# A helical minibinder against a Collinsella RelE/ParE toxin

Our target is a RelE/ParE family toxin from a type II toxin-antitoxin system of Collinsella. The site is a mostly helical surface, where hydrophobic side chains lie among glutamates, arginines and a lysine. A 68-residue minibinder meets it mainly through its first and third helices.

Here is the target: MRFHVQETEAALEDLREALAYLNYSAGGSSASKHVLEAYEKAIGLLETMPDGFPLATDPLISSLGYRWIAVASYIAVYTVDRECGVVYIERIFRKSRNWRALLGA

And here is the starting binder: MSASDWVDRHLDKLIGAYPGRDPDKLEEAAKKIQDEIDDDDDDDPGNRRILRILIRLLSYMLRRVRKQ

Folding the sequences together gives this model.
């Protein structure tokens, strides 16, 4: 079964901020391109194996079905609607951030 | 031209146009990406996925700029 992957507006703003930060940092367009390519590969994996990646470790967040997948130095936090065959990318955070608190759980 | 080459050449323009809040430049960038998708004879799913990610991002950015 192939899932359709789509982003929330919050996730798209997270992506824009990540790409802008990297593009204007010391790594330049090479760093932002690397993240974009990693994100593309993550989407490809989620289209075919959305359950193949970890649930959040916090029990409350996990019970809401939040999972995450690595995207270079970032993570994409997502949920799966198996009835509709859709994966929702909810947010994109740097690995070093406390993304659990940022989800507002 | 691959999506990787397109990203190398144009990502700076795409990201740079947003802080200026210039919807005409953002729309021009979106049209160029859409034309690249339409002209692409390559069936590489990864290449097409990158371009579609950029289109979704640009569409979001245009919505933000035009609501202001």

All the structures are computed, and each gain or loss in binding is a model's judgment of the interface, with nothing measured. Changes are always made in the binder, and we compare each variant with the best design so far.

## The two binding helices

We begin with M61R, in helix 3, where methionine rests against the target's Arg16. The result is a large predicted loss. The model finds no reliable way to dock this variant, plausibly because it brings two positive charges together.

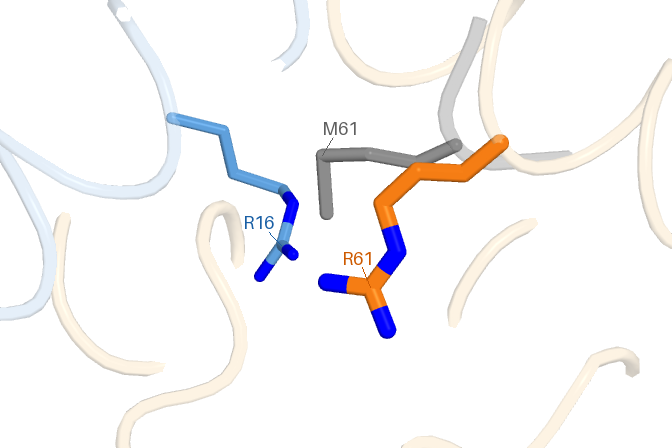
M61R beside the target's Arg16, with the old side chain in gray, the new one in orange and target residues in blue. Throughout, dashed lines are the polar contacts of just the one model drawn; a bond that most other predictions lack is treated as absent in the text.

Earlier in that helix, I50M replaces an isoleucine lying against the target's Leu36 and Glu40. This gives a predicted gain, and we keep it. Methionine holds both contacts and reaches Glu37 too, although the binder's Ile53 and Leu54 give up some packing. A longer, unbranched side chain may follow this surface better.

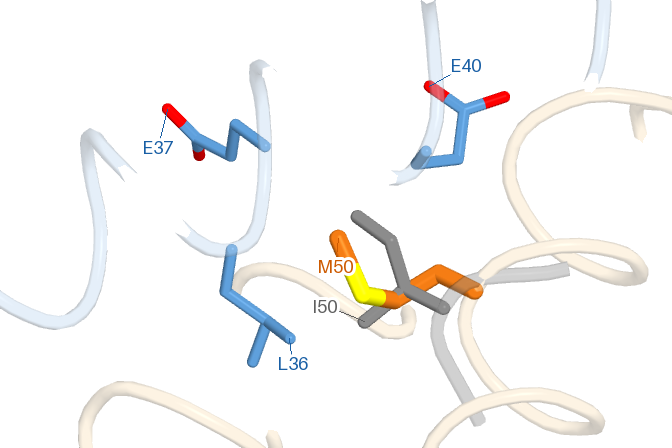
I50M with the target's Leu36, Glu37 and Glu40.

Now take L11R/I53D. Leu11, in helix 1, only grazes the target's Ser32 and Leu36, while Ile53, in helix 3, sits against its Tyr39 and Glu40. The predicted loss is large, and the binding mode becomes uncertain. Aspartate beside Glu40 probably repels, but the arginine could also be responsible.

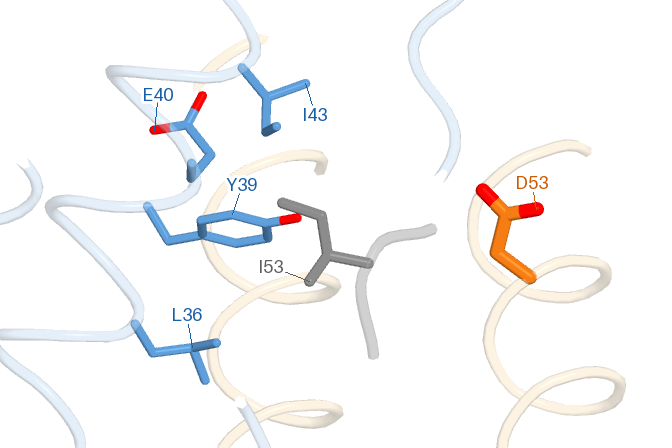
I53D, overlaid on the earlier pose, with the target's Leu36, Tyr39, Glu40 and Ile43.

L11I/M61L returns to the lightly touching Leu11 and to Met61, the neighbor of the target's Arg16. We get a predicted gain and carry both changes forward. Ile11 brushes the target's Asn23 and Ser32, and Leu61 still meets Arg16. The binder's Ile15 gains a backbone hydrogen bond to Arg16, while its Tyr18 and Leu57 stop packing there. The helices may settle better, though we cannot say which change helps.

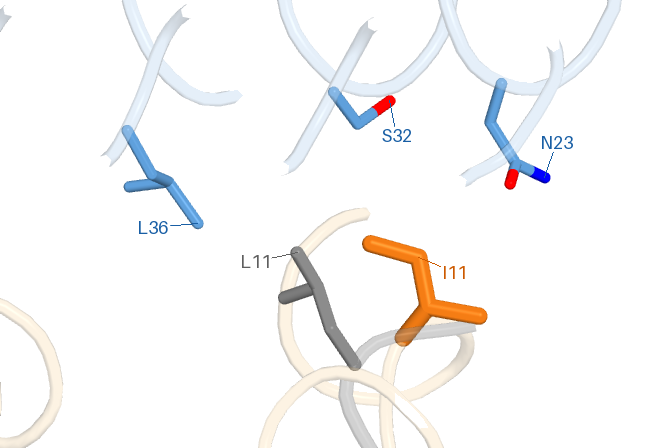
L11I with the target's Asn23, Ser32 and Leu36.

## Along helix 3

In L57F/Y60R, the original leucine lightly touches the target's Leu12, Leu15, Arg16 and Leu19. The tyrosine lies across its Glu9, Leu12 and Glu13, hydrogen bonding to Glu13. Here we see a large predicted loss, with no dependable complex. Arginine might seem suited to glutamates, but it removes a ring from Leu12, and phenylalanine may crowd position 57.

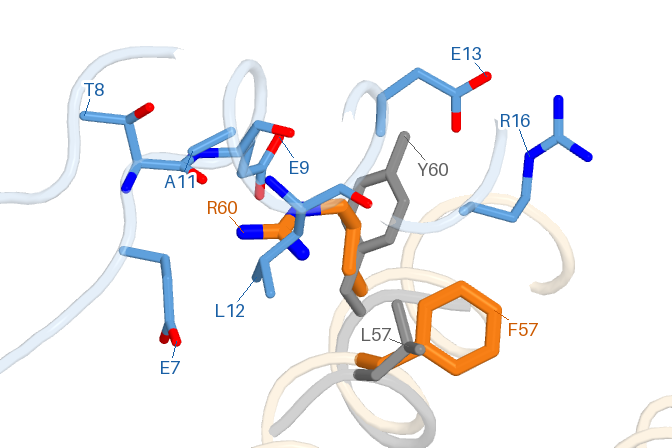
L57F/Y60R, overlaid on the earlier pose, with target residues including Glu9, Leu12, Glu13 and Arg16.

R49Q/I53V alters adjacent turns. Arg49 forms salt bridges with the target's Glu40 and Glu47 and lies along Ile43 and Gly44, close to the like-charged Arg2. Ile53 contacts the target's Tyr39 and Glu40. The pair brings a large predicted loss, and no convincing placement emerges. Glutamine cannot form salt bridges and valine offers less surface, so either could matter.

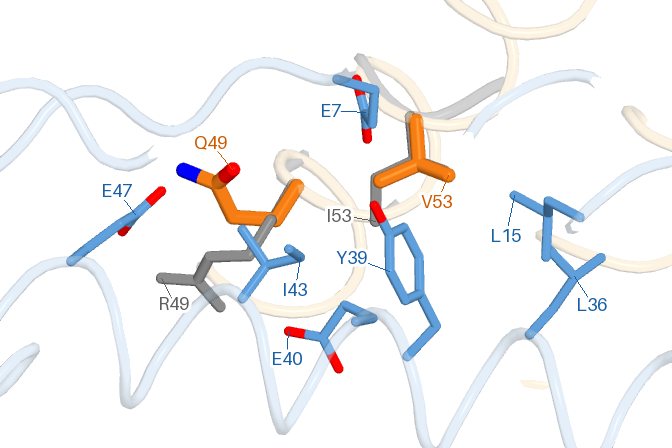
R49Q/I53V, overlaid on the earlier pose, with target residues including Tyr39, Glu40, Ile43 and Glu47.

R49V/R63M replaces that same arginine along with Arg63, which pairs with the target's Glu9. Again the predicted loss is large and the docking unresolved. Removing positive charge at both ends of the helix likely weakens its attraction to this acidic surface.

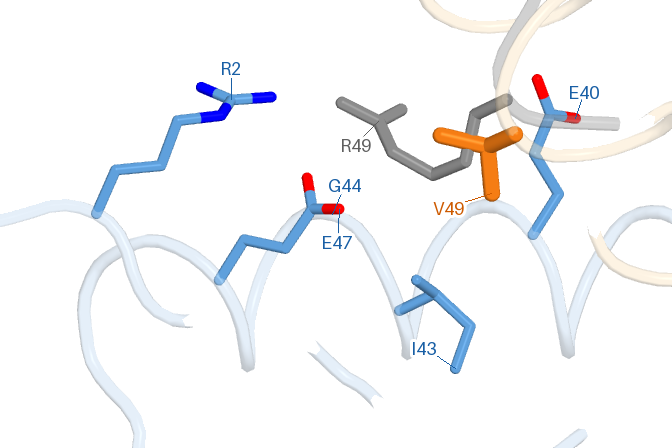
R49V with the target's Arg2, Glu40, Ile43, Gly44 and Glu47.

## The first helix and the middle of the site

Next comes I15W/L61W. Ile15 nestles among the target's Leu19, Ala20, Asn23 and Tyr24, with its backbone bonded to Arg16, which Leu61 also touches. The tryptophans produce a large predicted loss. Trp61 stays on Arg16, but Trp15 packs only against Leu19 and Asn23, and its backbone bond moves to Tyr24. The binder's Val7 leaves the target's Leu36, suggesting that the extra bulk displaces helix 1.

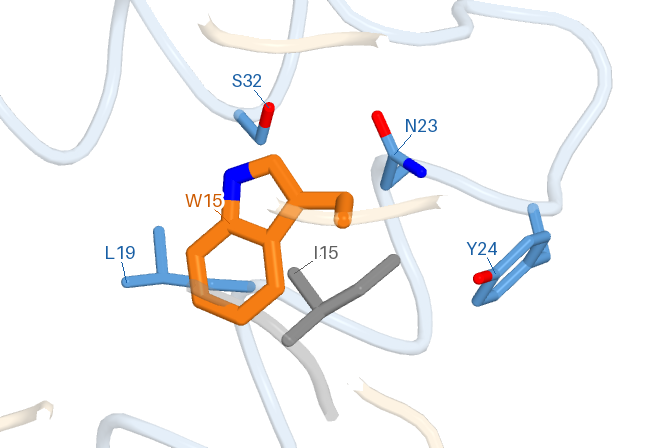
I15W, with the old binder overlaid on the new pose, near the target's Leu19, Asn23, Tyr24 and Ser32.

D8K reverses a charge in helix 1, where Asp8 leans on the target's Lys33 and forms a salt bridge with it. That means a predicted loss. The new lysine scarcely reaches Lys33, and the binder's Val7 comes away from the target's Lys33 and Leu36. The charge pair probably helps seat this helix.

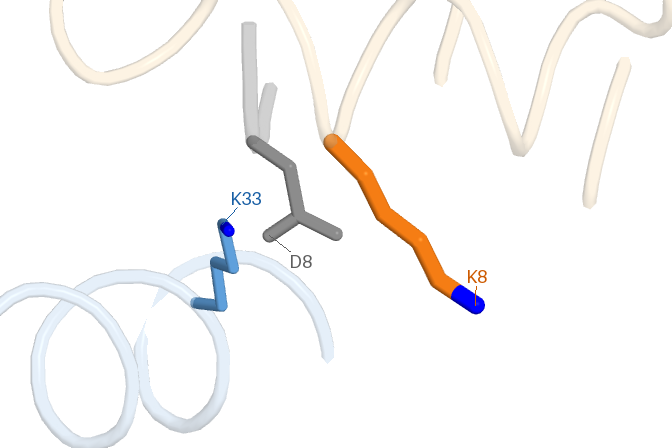
D8K beside the target's Lys33.

With I53Q/R63I, we change the isoleucine on the target's Tyr39 and Glu40, and the arginine paired with its Glu9. The model returns a large predicted loss and cannot settle on a binding mode. Polarity at a packing position and a missing salt bridge are both plausible causes.

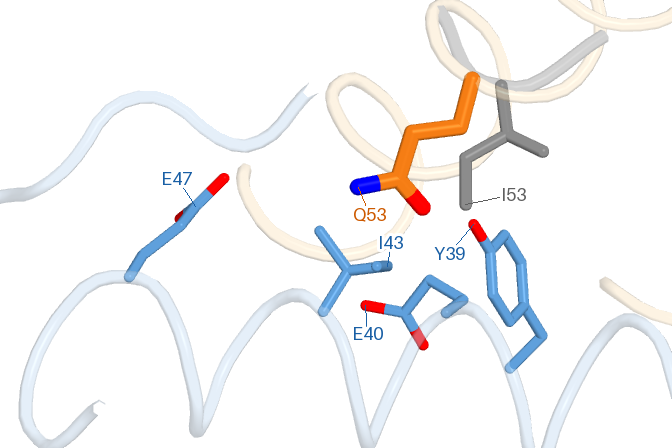
I53Q, overlaid on the earlier pose, with the target's Tyr39, Glu40, Ile43 and Glu47.

G46S/M50Q sits at the start of helix 3. Gly46 just skims the target's Glu40, and Met50 covers its Leu36, Glu37 and Glu40. A large predicted loss follows. Ser46 adds a hydrogen bond to Glu40, while Gln50 keeps the glutamates but loses Leu36. The binder's Ile53 and Leu54 now reach that leucine, yet they may be poor substitutes for a hydrophobic residue at 50.

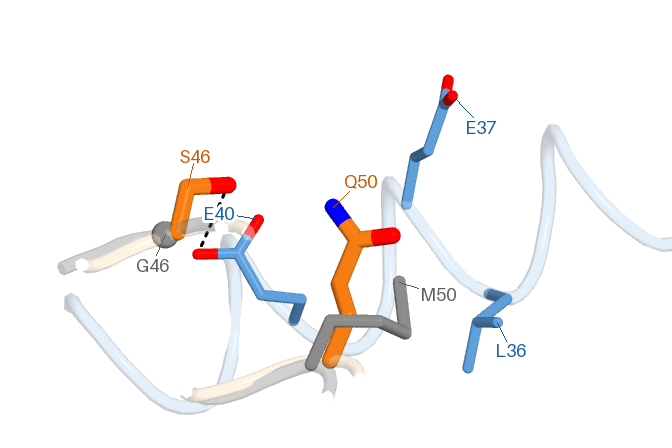
G46S/M50Q with the target's Leu36, Glu37 and Glu40.

I53N/R63F revisits Ile53, against the target's Tyr39 and Glu40, and Arg63, opposite its Glu9. We find a large predicted loss, with no trustworthy arrangement of the chains. Asparagine likely packs poorly here, and phenylalanine cannot replace the charge.

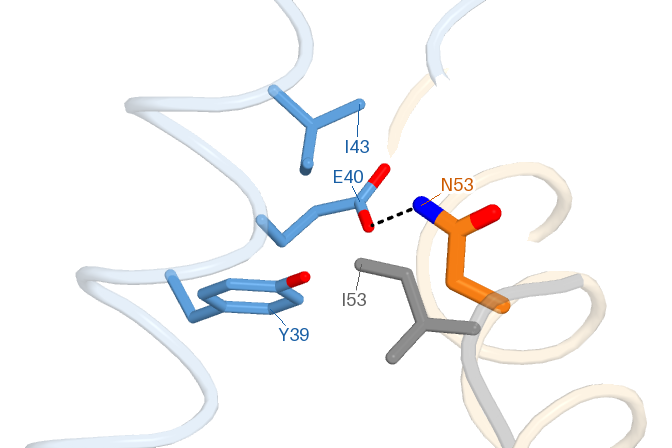
I53N with the target's Tyr39, Glu40 and Ile43.

Consider G46S/Y60F. The glycine hardly meets the target's Glu40, while the tyrosine covers its Glu9, Leu12 and Glu13 and hydrogen bonds to Glu13. This is a predicted gain, and both changes join the best design so far. Serine bonds to Glu40, and phenylalanine retains the ring's packing without the hydroxyl. Either could contribute, and serine's presence here makes glutamine the likelier cause of the G46S/M50Q loss.

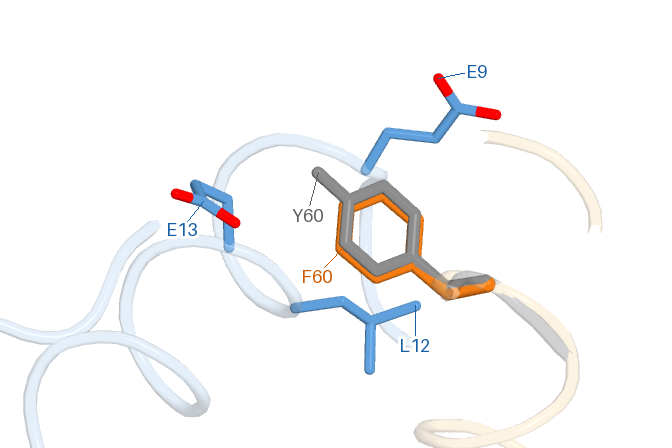
Y60F with the target's Glu9, Leu12 and Glu13.

I15K/I53F changes an isoleucine in each binding helix, the first by the target's Leu19, Ala20, Asn23 and Tyr24, the second by its Tyr39 and Glu40. The outcome is a large predicted loss, and the binder's position is left in doubt. Lysine puts charge on a largely nonpolar patch, and phenylalanine may be too bulky.

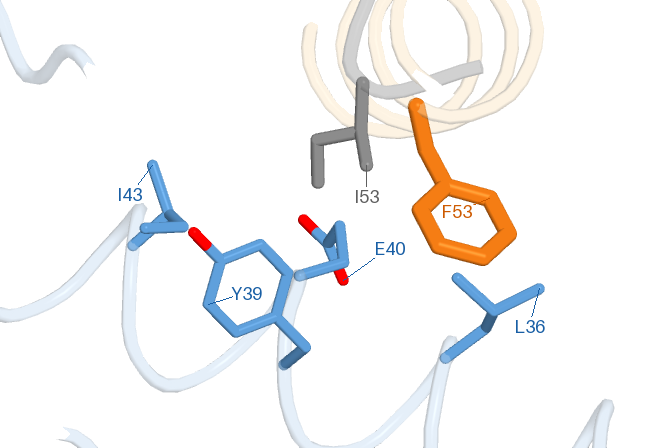
I53F, overlaid on the earlier pose, with the target's Leu36, Tyr39, Glu40 and Ile43.

## The two ends of the site

D8K comes up again, now in the design carrying Ser46 and Phe60, and replaces the partner of the target's Lys33. This time the predicted loss is large. Lys8 makes no lasting contact with the target, consistent with the value of that salt bridge.

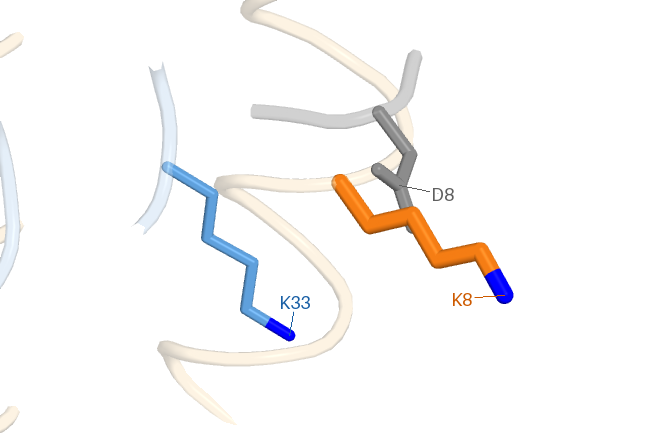
D8K near the target's Lys33.

D8K/F60Y combines the change opposite the target's Lys33 with one to the ring on its Glu9, Leu12 and Glu13. It too gives a large predicted loss. Tyr60 regains the bond to Glu13, and Lys8 finds a salt bridge with the target's Glu37. However, the binder's Ser4 and Val7 lose their contacts, so the new bridge apparently cannot make up for them. Since D8K alone is so costly, we learn little about tyrosine.

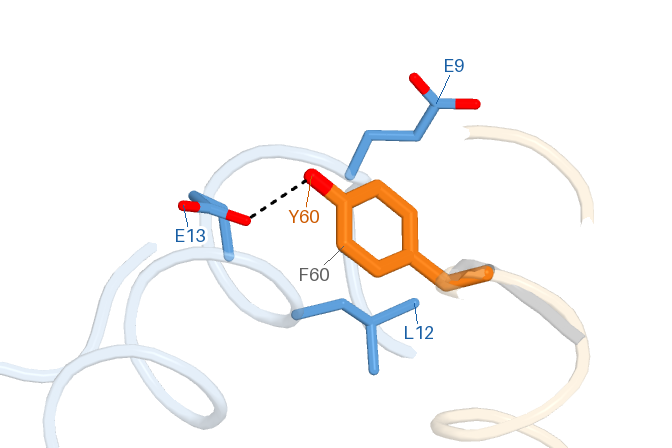
F60Y with the target's Glu9, Leu12 and Glu13.

In A3N/F60Y, Ala3 of helix 1 has no regular target contact, and Phe60 again starts on the target's Glu9, Leu12 and Glu13. The prediction is a large loss. Asn3 stays clear of the target, while Tyr60 bonds to Glu13 but leaves Glu9. This hints that phenylalanine fits better, although asparagine could act indirectly by destabilizing helix 1.

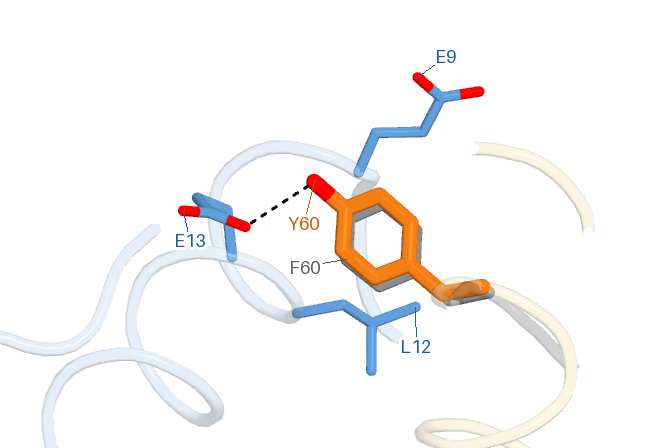
F60Y shown against the target's Glu9, Leu12 and Glu13.

R64K keeps the positive charge late in helix 3, where Arg64 pairs with the target's Glu13 near its Arg16. It yields a predicted loss. Lysine has the same salt bridge and the same like-charged neighbor, so the contacts do not explain the difference.

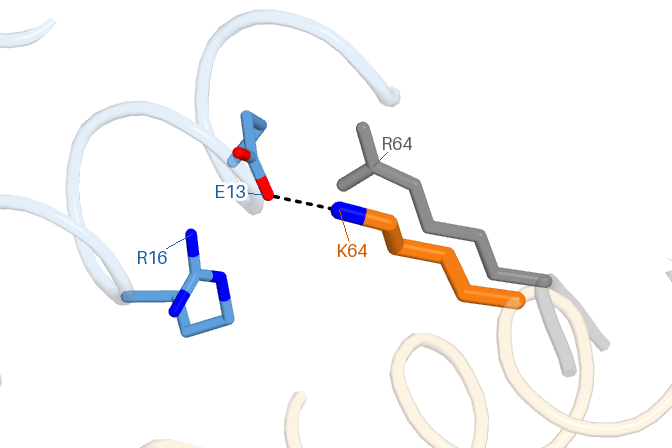
R64K with the target's Glu13 and Arg16.

D8K/R21G changes the aspartate paired with the target's Lys33 and a loop arginine with no persistent target contact. We see a predicted loss. Gly21 remains off the interface, and Lys8 bridges to the target's Glu37 while the binder's Ser4 and Val7 lose their hold. Once more, the original charge pair seems to position helix 1 better.

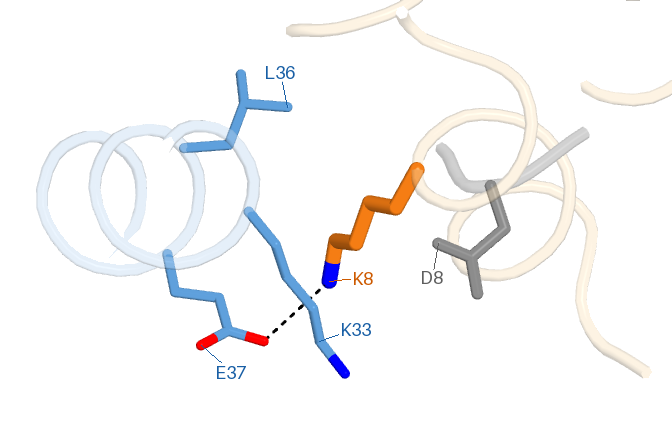
D8K with the target's Lys33, Leu36 and Glu37.

## What this surface asks for

The best design overall carries L11I/G46S/I50M/Y60F/M61L, a large predicted gain over the start, with a well-defined modelled interface.

Its sequence is: MSASDWVDRHIDKLIGAYPGRDPDKLEEAAKKIQDEIDDDDDDDPSNRRMLRILIRLLSFLLRRVRKQ

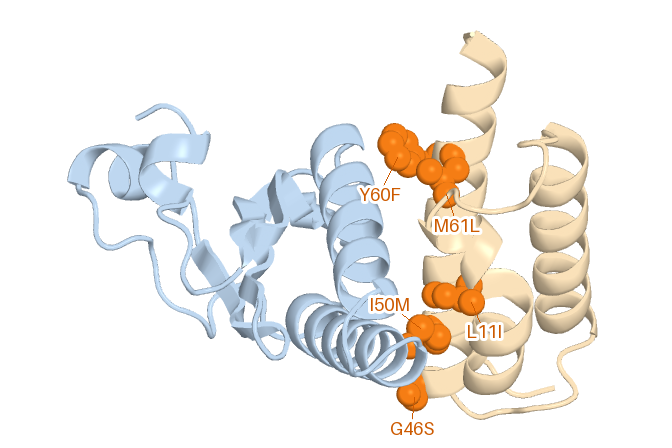
The final complex, with the target in pale blue, the binder in pale orange and side chains that differ from the start as orange spheres.

The predictions favor a hydrophobic face of moderate bulk. On helix 3, that means methionine at 50 over the target's Leu36, isoleucine at 53 on its Tyr39, phenylalanine at 60 on its Leu12, and leucine at 61 along its Arg16. On helix 1, Val7 meets the target's Leu36, and Ile15 its Leu19 and Tyr24. The evidence for 15, 53, 60 and leucine at 61 comes from paired changes, so those preferences are less certain.

Around this face, the predictions favor complementary polar groups: aspartate at 8 for the target's Lys33, and arginines at 49, 63 and 64 for its Glu40 and Glu47, Glu9, and Glu13, respectively. Ser46 and Arg56 add bonds to the target's Glu40 and Glu7, though neither is tested alone.

Most clearly, the predictions argue against positive charge at 8 or 61, and against lysine at 64. More tentatively, they discourage polar residues at 50, any of the tested replacements at 53, and added bulk at 15, 57 and 61.